User: The target is a DUF4296 domain-containing protein from Cytophagales: MVEVLIEVHVLEAKVKKLYLSRDSSKVVYNHYEKMLFDDLGISQEQYTESLAFYVDQIDQMQGIYDQVVDSLLDRQKSGNVNSGNIN

The starting design is a 69-residue minibinder: SREDRIRILIMIPEEVVDDLDDPDSPLAKEARAAVANLKRKGGSSSERKETLKLVVKLLVERSKDNQAQ

Structure prediction before any mutation:
């Protein structure tokens, strides 16, 4: 779950930098999110079910997001978001 | 740090709400209210947990919207 959320939020940041309209950003994000899940070996449905499980497990989710935040901050410091990994 | 976690808790729901099929849904409005509260108060432990719960619900909604496409 931690690794999946890290990559999802990295993708969000990459799409935001394209400075697209809201509708265009949704289309681009949705396209690359599906590719991301294929690369990670999970389905969109598995991702959704995992998230829904954690809605009622907020203490566990807090621990997960602490790790996600640390990793996102570390990636910001390195400045290395490789667009080639999207394709 | 606590400030870094609060900043992320503000940033994520603002981004995810824009990605929903219905950005004016009751959930989206609730998430925006929780974010506004964190910006004003700096967020107690209870407020941060409540906002995180709304973040997870938003991620579920976005993922469901994406499945429907």

Where does it sit on the target?

Reply: All structures and binding effects here are inferred by computation, not observed in experiments. The binder's helix 3 lies against a largely hydrophobic patch formed by target Leu51, Val55, Ile58, Met61 and Tyr65. Farther along that helix, Arg62 pairs with target Glu12. Binder helix 1 reaches target His9, Val69 and Leu73.

User: Is the first step, E15T with V60I, harmful or helpful?

Reply: Helpful, according to the prediction. In binder helix 1, Glu15 sits near the like-charged target Glu12, whereas neutral Thr15 rests against it, plausibly easing repulsion. In binder helix 3, the larger Ile60 keeps valine's contacts with target Leu51 and Ala52. Either replacement could be responsible, and both enter the parent sequence, the best design so far, on which the next step builds.

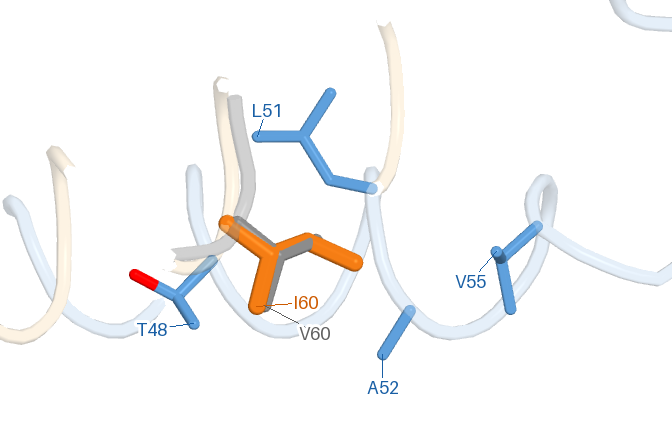
V60I beside target Thr48, Leu51, Ala52 and Val55, with the old side chain gray, the new one orange and target residues blue. Here and below, any dashes link polar atoms that lie close in one sampled model; only those that persist from model to model count as bonds in the text.

User: What happens to binding in the D4N, K53L, L59F variant?

Reply: It likely goes down, so the parent sequence stays. Binder Asn4 still touches target Leu73, binder Leu53 settles onto target Val55 and Ile58, and binder Phe59 adds target Leu5 to His9 and Leu51. These added contacts don't explain the loss, though the ring may be too bulky for its site.

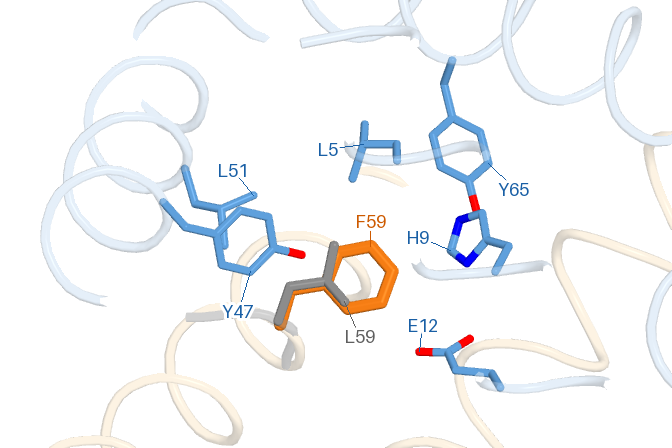
L59F among target Leu5, His9, Leu51 and Tyr65.

User: Identify the impact of L52R, R62M and K64L on binding strength.

Reply: Predicted strength decreases sharply, and the variant cannot be placed reliably on the target. In the parent sequence, Leu52 nestles among target Ile58, Met61, Gln62 and Tyr65, while binder Arg62 bonds to target Glu12 and Tyr29. Binder Lys64 only grazes target Thr48. Putting charge into a hydrophobic patch and removing a salt bridge are both plausible causes.

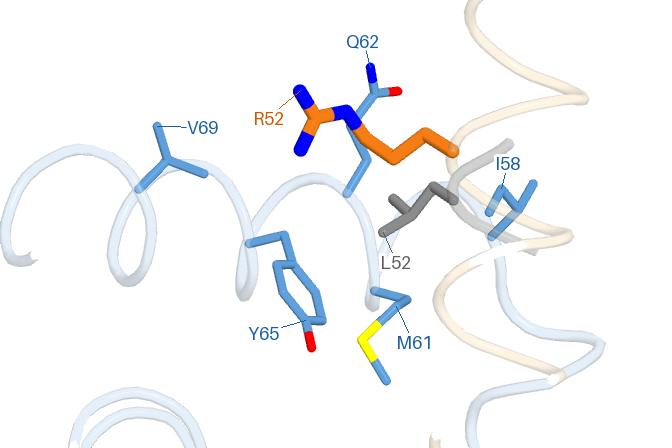
L52R, laid onto the earlier design's pose, near target Ile58, Met61, Gln62 and Tyr65.

User: Would L52Q, K57F and L59N tighten or loosen the grip on the target?

Reply: Loosen it, the prediction says. Binder Gln52 and Asn59 form hydrogen bonds to target Asp66 and Tyr65, respectively, but most of the leucines' packing disappears. Binder Phe57 touches target Val55 just as lysine does. The new polar bonds probably fail to repay the lost hydrophobic contact.

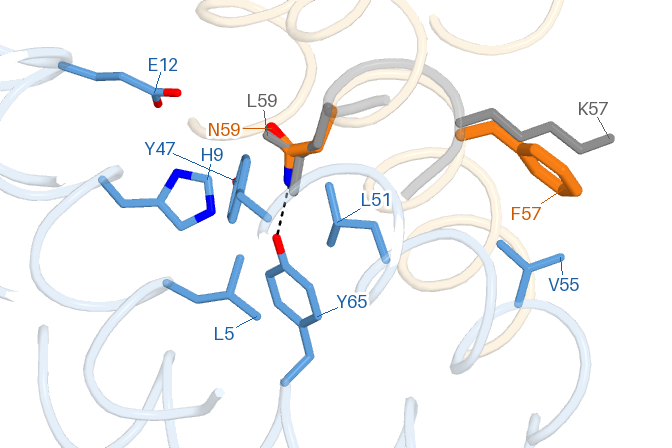
L59N and K57F with target His9, Leu51, Val55 and Tyr65.

User: Is the combination of M11T, D19S, V55I and E61V harmful or helpful?

Reply: Helpful, as modelled, and all four join the parent sequence. Binder Met11 only brushes target Gln76, whereas Thr11 lies against Ile86 and Asn87 in a target loop. Binder Ile8 also gains contact with target Ile86. The binder's Ser19 and Ile55 remain marginal contacts, and its Val61 has no lasting partner. The loop packing may explain the gain, although no replacement is isolated.

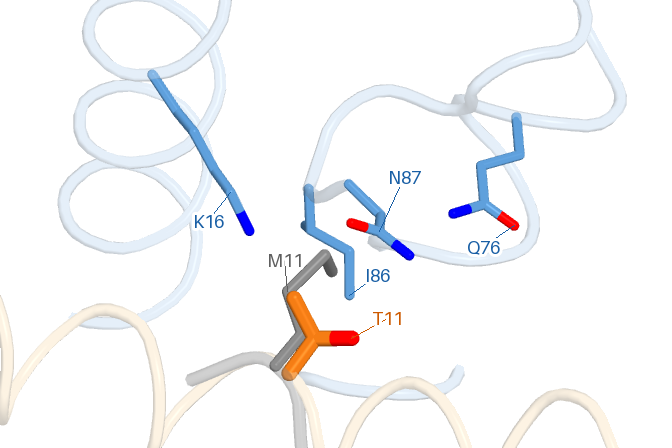
M11T near target Lys16, Gln76, Ile86 and Asn87.

User: What happens to binding with V17A, K29R and S46A?

Reply: It likely stays put. These positions, one in each binder helix, make no sustained contact with the target before or after replacement, which fits the lack of effect. The parent sequence is unchanged.

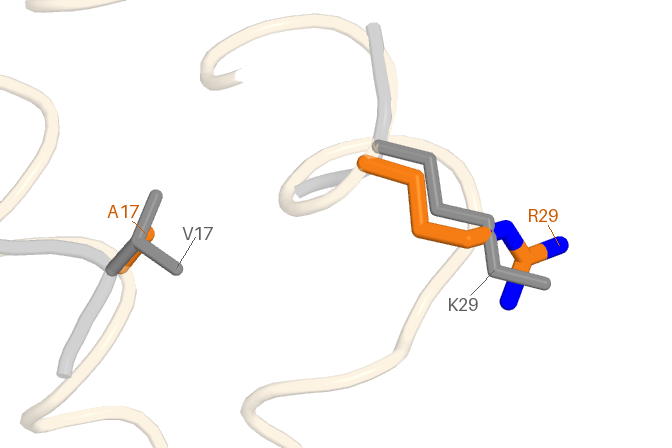
V17A and K29R, with no target residue close enough to draw.

User: Identify the impact of R7Y, I8T and V56E.

Reply: Computed binding strength decreases. Binder Ile8 touches target Val69, Leu72, Leu73 and Ile86, and the smaller, polar threonine retains only Val69. Binder Glu56 keeps valine's neighbours, target Leu51, Val55 and Met61, but presumably pays for bringing a charge among them. Binder Tyr7 loses arginine's faint contact with target Asn87.

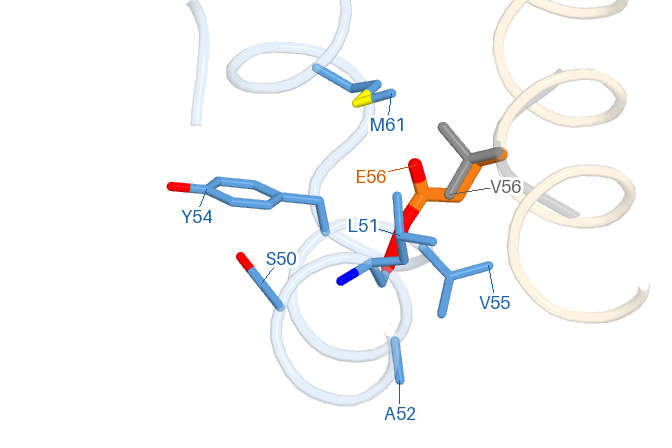
V56E facing target Leu51, Val55 and Met61.

User: Would V17A, K39R and Q67M tighten or loosen the grip?

Reply: They are predicted to tighten it, and all three are carried forward. Near the end of binder helix 3, Gln67 rests on target Gln44 alone, while the flexible Met67 also covers target Glu45 and Thr48. Elsewhere, binder Thr15 gains a hydrogen bond to target Lys16, and binder Lys53 a salt bridge to target Asp56. The binder's Ala17 and Arg39 lack steady target contacts, so methionine is the likeliest contributor, though unproven.

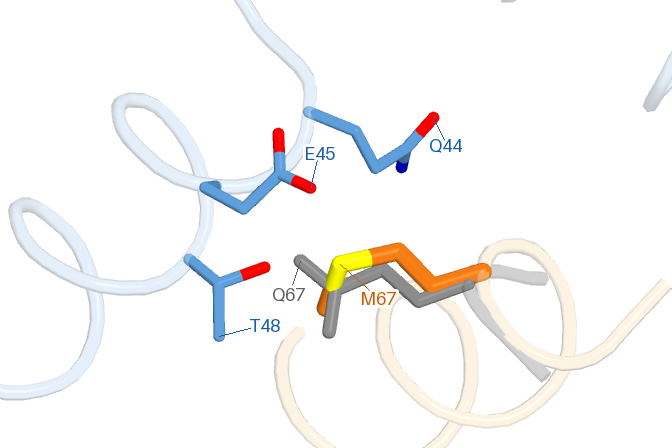
Q67M beside target Gln44, Glu45 and Thr48.

User: Are S19D, I60L and S63E harmful or helpful?

Reply: Harmful, by the prediction. Binder Ser63 hydrogen-bonds to target Gln44 and Thr48. Glutamate loses the latter bond and approaches target Glu33, where repulsion is likely. Binder Leu60 adds target Thr48 to isoleucine's contacts, and binder Asp19 stays peripheral. The bonds just gained to target Lys16 and Asp56 also vanish.

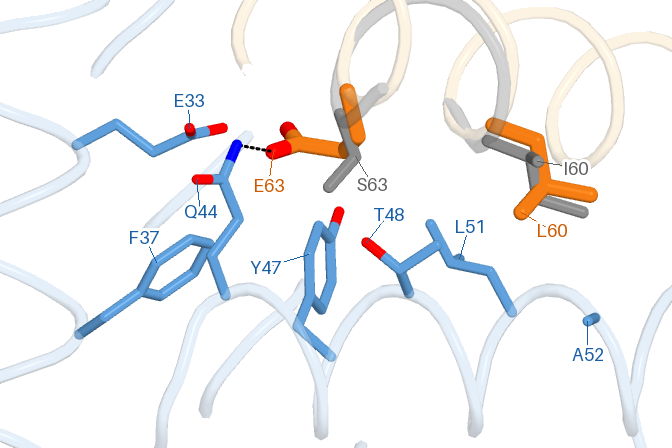
S63E and I60L with target Glu33, Gln44, Thr48 and Leu51.

User: What happens to binding in the L52I, L59T variant?

Reply: It likely goes down. Binder Ile52 keeps target Gln62 and Tyr65 and adds Met61, while binder Thr59 keeps target Leu51 but trades His9 for Tyr47. Both new side chains branch close to the backbone, which may suit helix 3 less well, and threonine offers less hydrophobic surface.

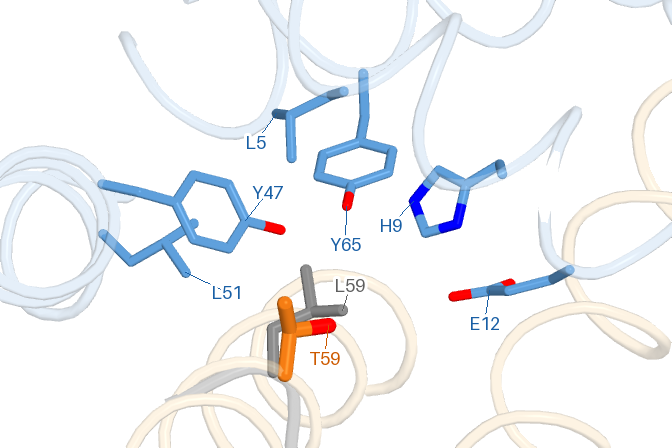
L59T among target His9, Tyr47 and Leu51.

User: Identify the impact of L52F and K57L on binding strength.

Reply: It is expected to decrease. Binder Phe52 adds target Met61 to leucine's contacts, and binder Leu57 stays on target Val55, but the bonds to target Lys16 and Asp56 are lost. The rigid ring may shift how the binder sits, though the two replacements can't be separated.

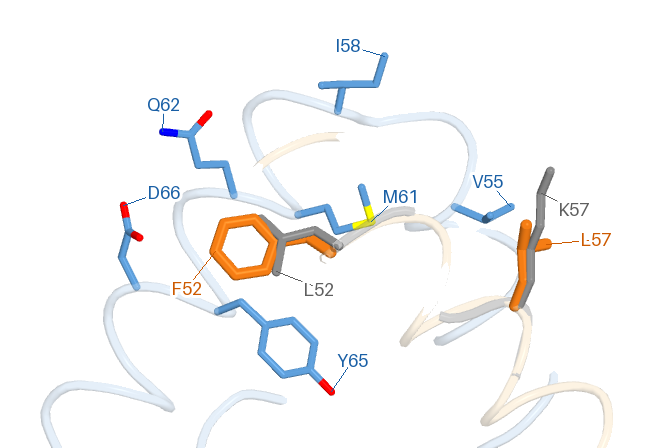
L52F and K57L against target Val55, Met61, Gln62 and Tyr65.

User: Would R7M, K53L, L59M and R62K tighten or loosen the grip?

Reply: Loosen it, as computed. Binder Lys62 preserves the salt bridge to target Glu12 but lacks arginine's hydrogen bond to target Tyr29. Binder Leu53 exchanges the salt bridge with target Asp56 for packing against target Val55 and Ile58. Binder Met59 swaps target Leu51 for Leu5, and binder Met7 has no lasting contact. The missing polar bonds may account for the decline.

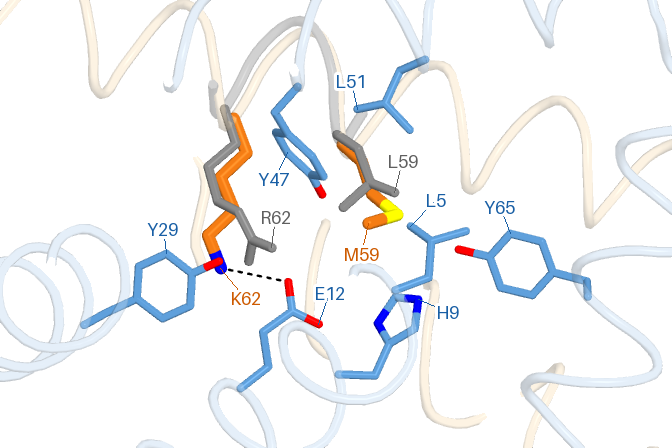
L59M and R62K near target Leu5, His9, Glu12 and Tyr29.

User: Is the set D18S, L52M and D65E harmful or helpful?

Reply: Helpful in the model, and it becomes the parent sequence. The contacts say little about why. Binder Ser18 keeps a backbone hydrogen bond with target Arg22, binder Met52 meets target Gln62 and Tyr65 as leucine does, and binder Glu65 has no steady partner. Elsewhere, binder Leu9 gains target Val69, while binder Thr15 loses its hold on target Glu12 and Lys16.

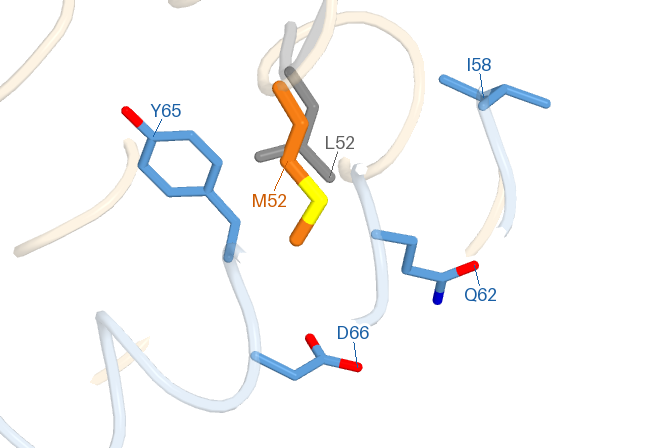
L52M beside target Ile58, Gln62 and Tyr65.

User: What happens to binding with D4E, T11E and T15S?

Reply: It is predicted to go down. Binder Glu11 gives up threonine's packing against target Ile86 and Asn87, and binder Arg7 also leaves that asparagine. Binder Glu4 still touches target Leu73, and binder Ser15 remains marginal. Losing the target loop seems the likeliest cause.

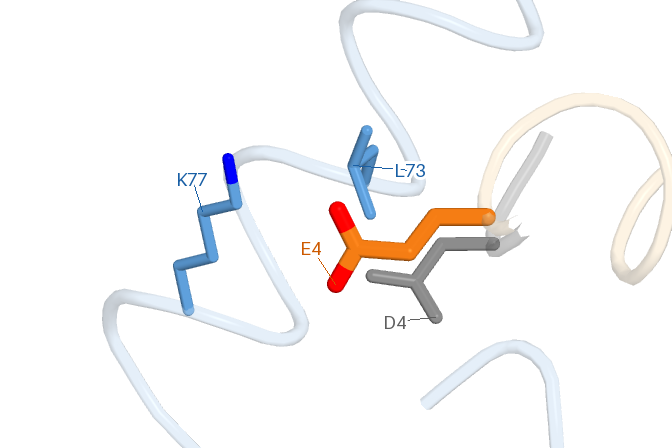
D4E near target Leu73 and Lys77.

User: Identify the impact of M52S, I60H, R62N and K64Y.

Reply: Modelled binding strength decreases greatly, and no dependable bound arrangement emerges. In the parent sequence, Met52 covers target Gln62 and Tyr65, binder Ile60 covers target Leu51 and Ala52, binder Arg62 pairs with target Glu12, and binder Lys64 touches target Thr48. Removing hydrophobic packing and a charge pair together probably leaves helix 3 too little to hold on with.

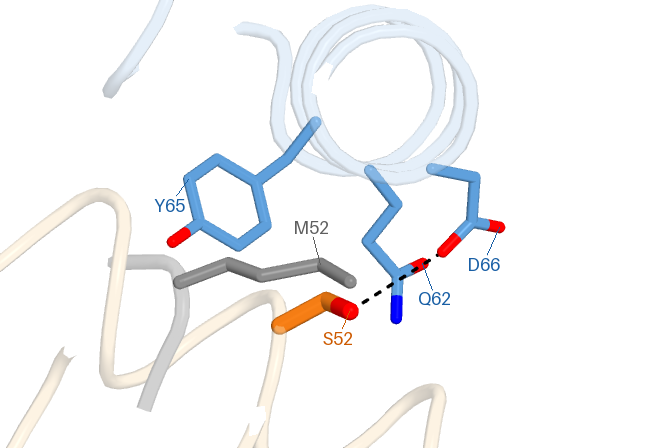
M52S with target Gln62, Tyr65 and Asp66.

User: Would D4E and M52L tighten or loosen the grip?

Reply: Neither, in the prediction, so the parent sequence stands. Binder Glu4 keeps target Leu73, and binder Leu52 keeps target Gln62 and Tyr65. This suggests that leucine and methionine are nearly interchangeable here, and that the earlier loss involving D4E owes more to T11E or T15S.

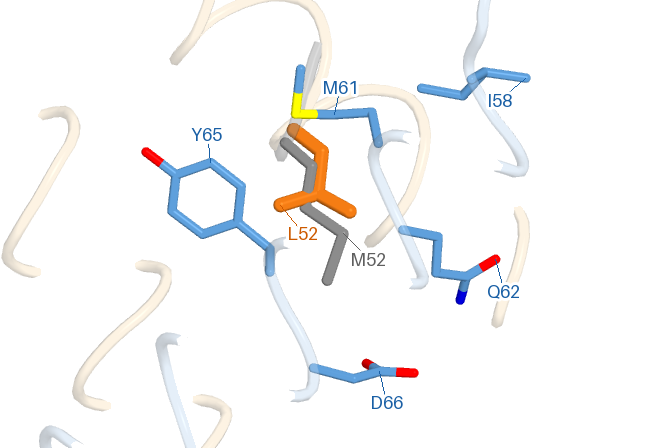
M52L among target Ile58, Met61, Gln62 and Tyr65.

User: Which design comes out best overall?

Reply: The one carrying M11T, E15T, V17A, D18S, D19S, K39R, L52M, V55I, V60I, E61V, D65E and Q67M. It is predicted to bind far better than the starting design, with a confidently modelled interface: SREDRIRILITIPETVASSLDDPDSPLAKEARAAVANLRRKGGSSSERKETMKLIVKLLIVRSKENMAQ

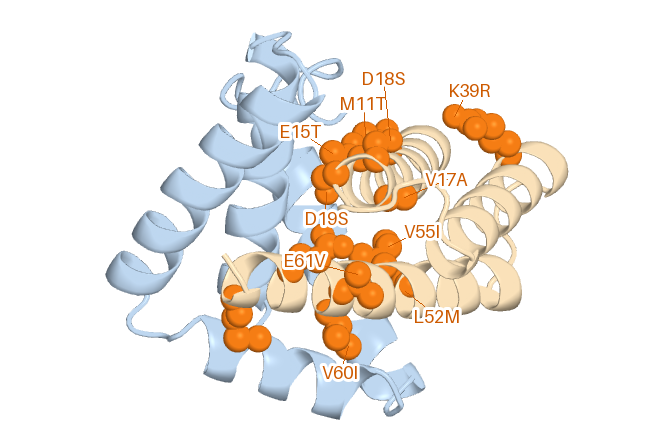
The whole final complex, with the target pale blue, the binder pale orange and side chains that differ from the start as orange spheres.

User: What does this target want from a binder?

Reply: The predictions favor medium-sized hydrophobic side chains along binder helix 3: leucine or methionine at 52, valine at 56, leucine at 59 and isoleucine at 60, covering the patch around target Leu51 and Tyr65. Around these, they favor binder Arg62 for target Glu12 and Tyr29, binder Lys53 for target Asp56, and the binder's small Ser63 and flexible Met67 for target Gln44 and Thr48. On binder helix 1, they favor Ile8 against target Val69 and Leu73, threonine at 11 against the target loop, and a neutral residue at 15.

They disfavor charge at binder positions 52 and 56, polar or aromatic side chains at 52 and 59, replacing binder Arg62, and acidic groups near target Glu12 or Glu33. Because every step combines replacements, each single-position preference remains an inference.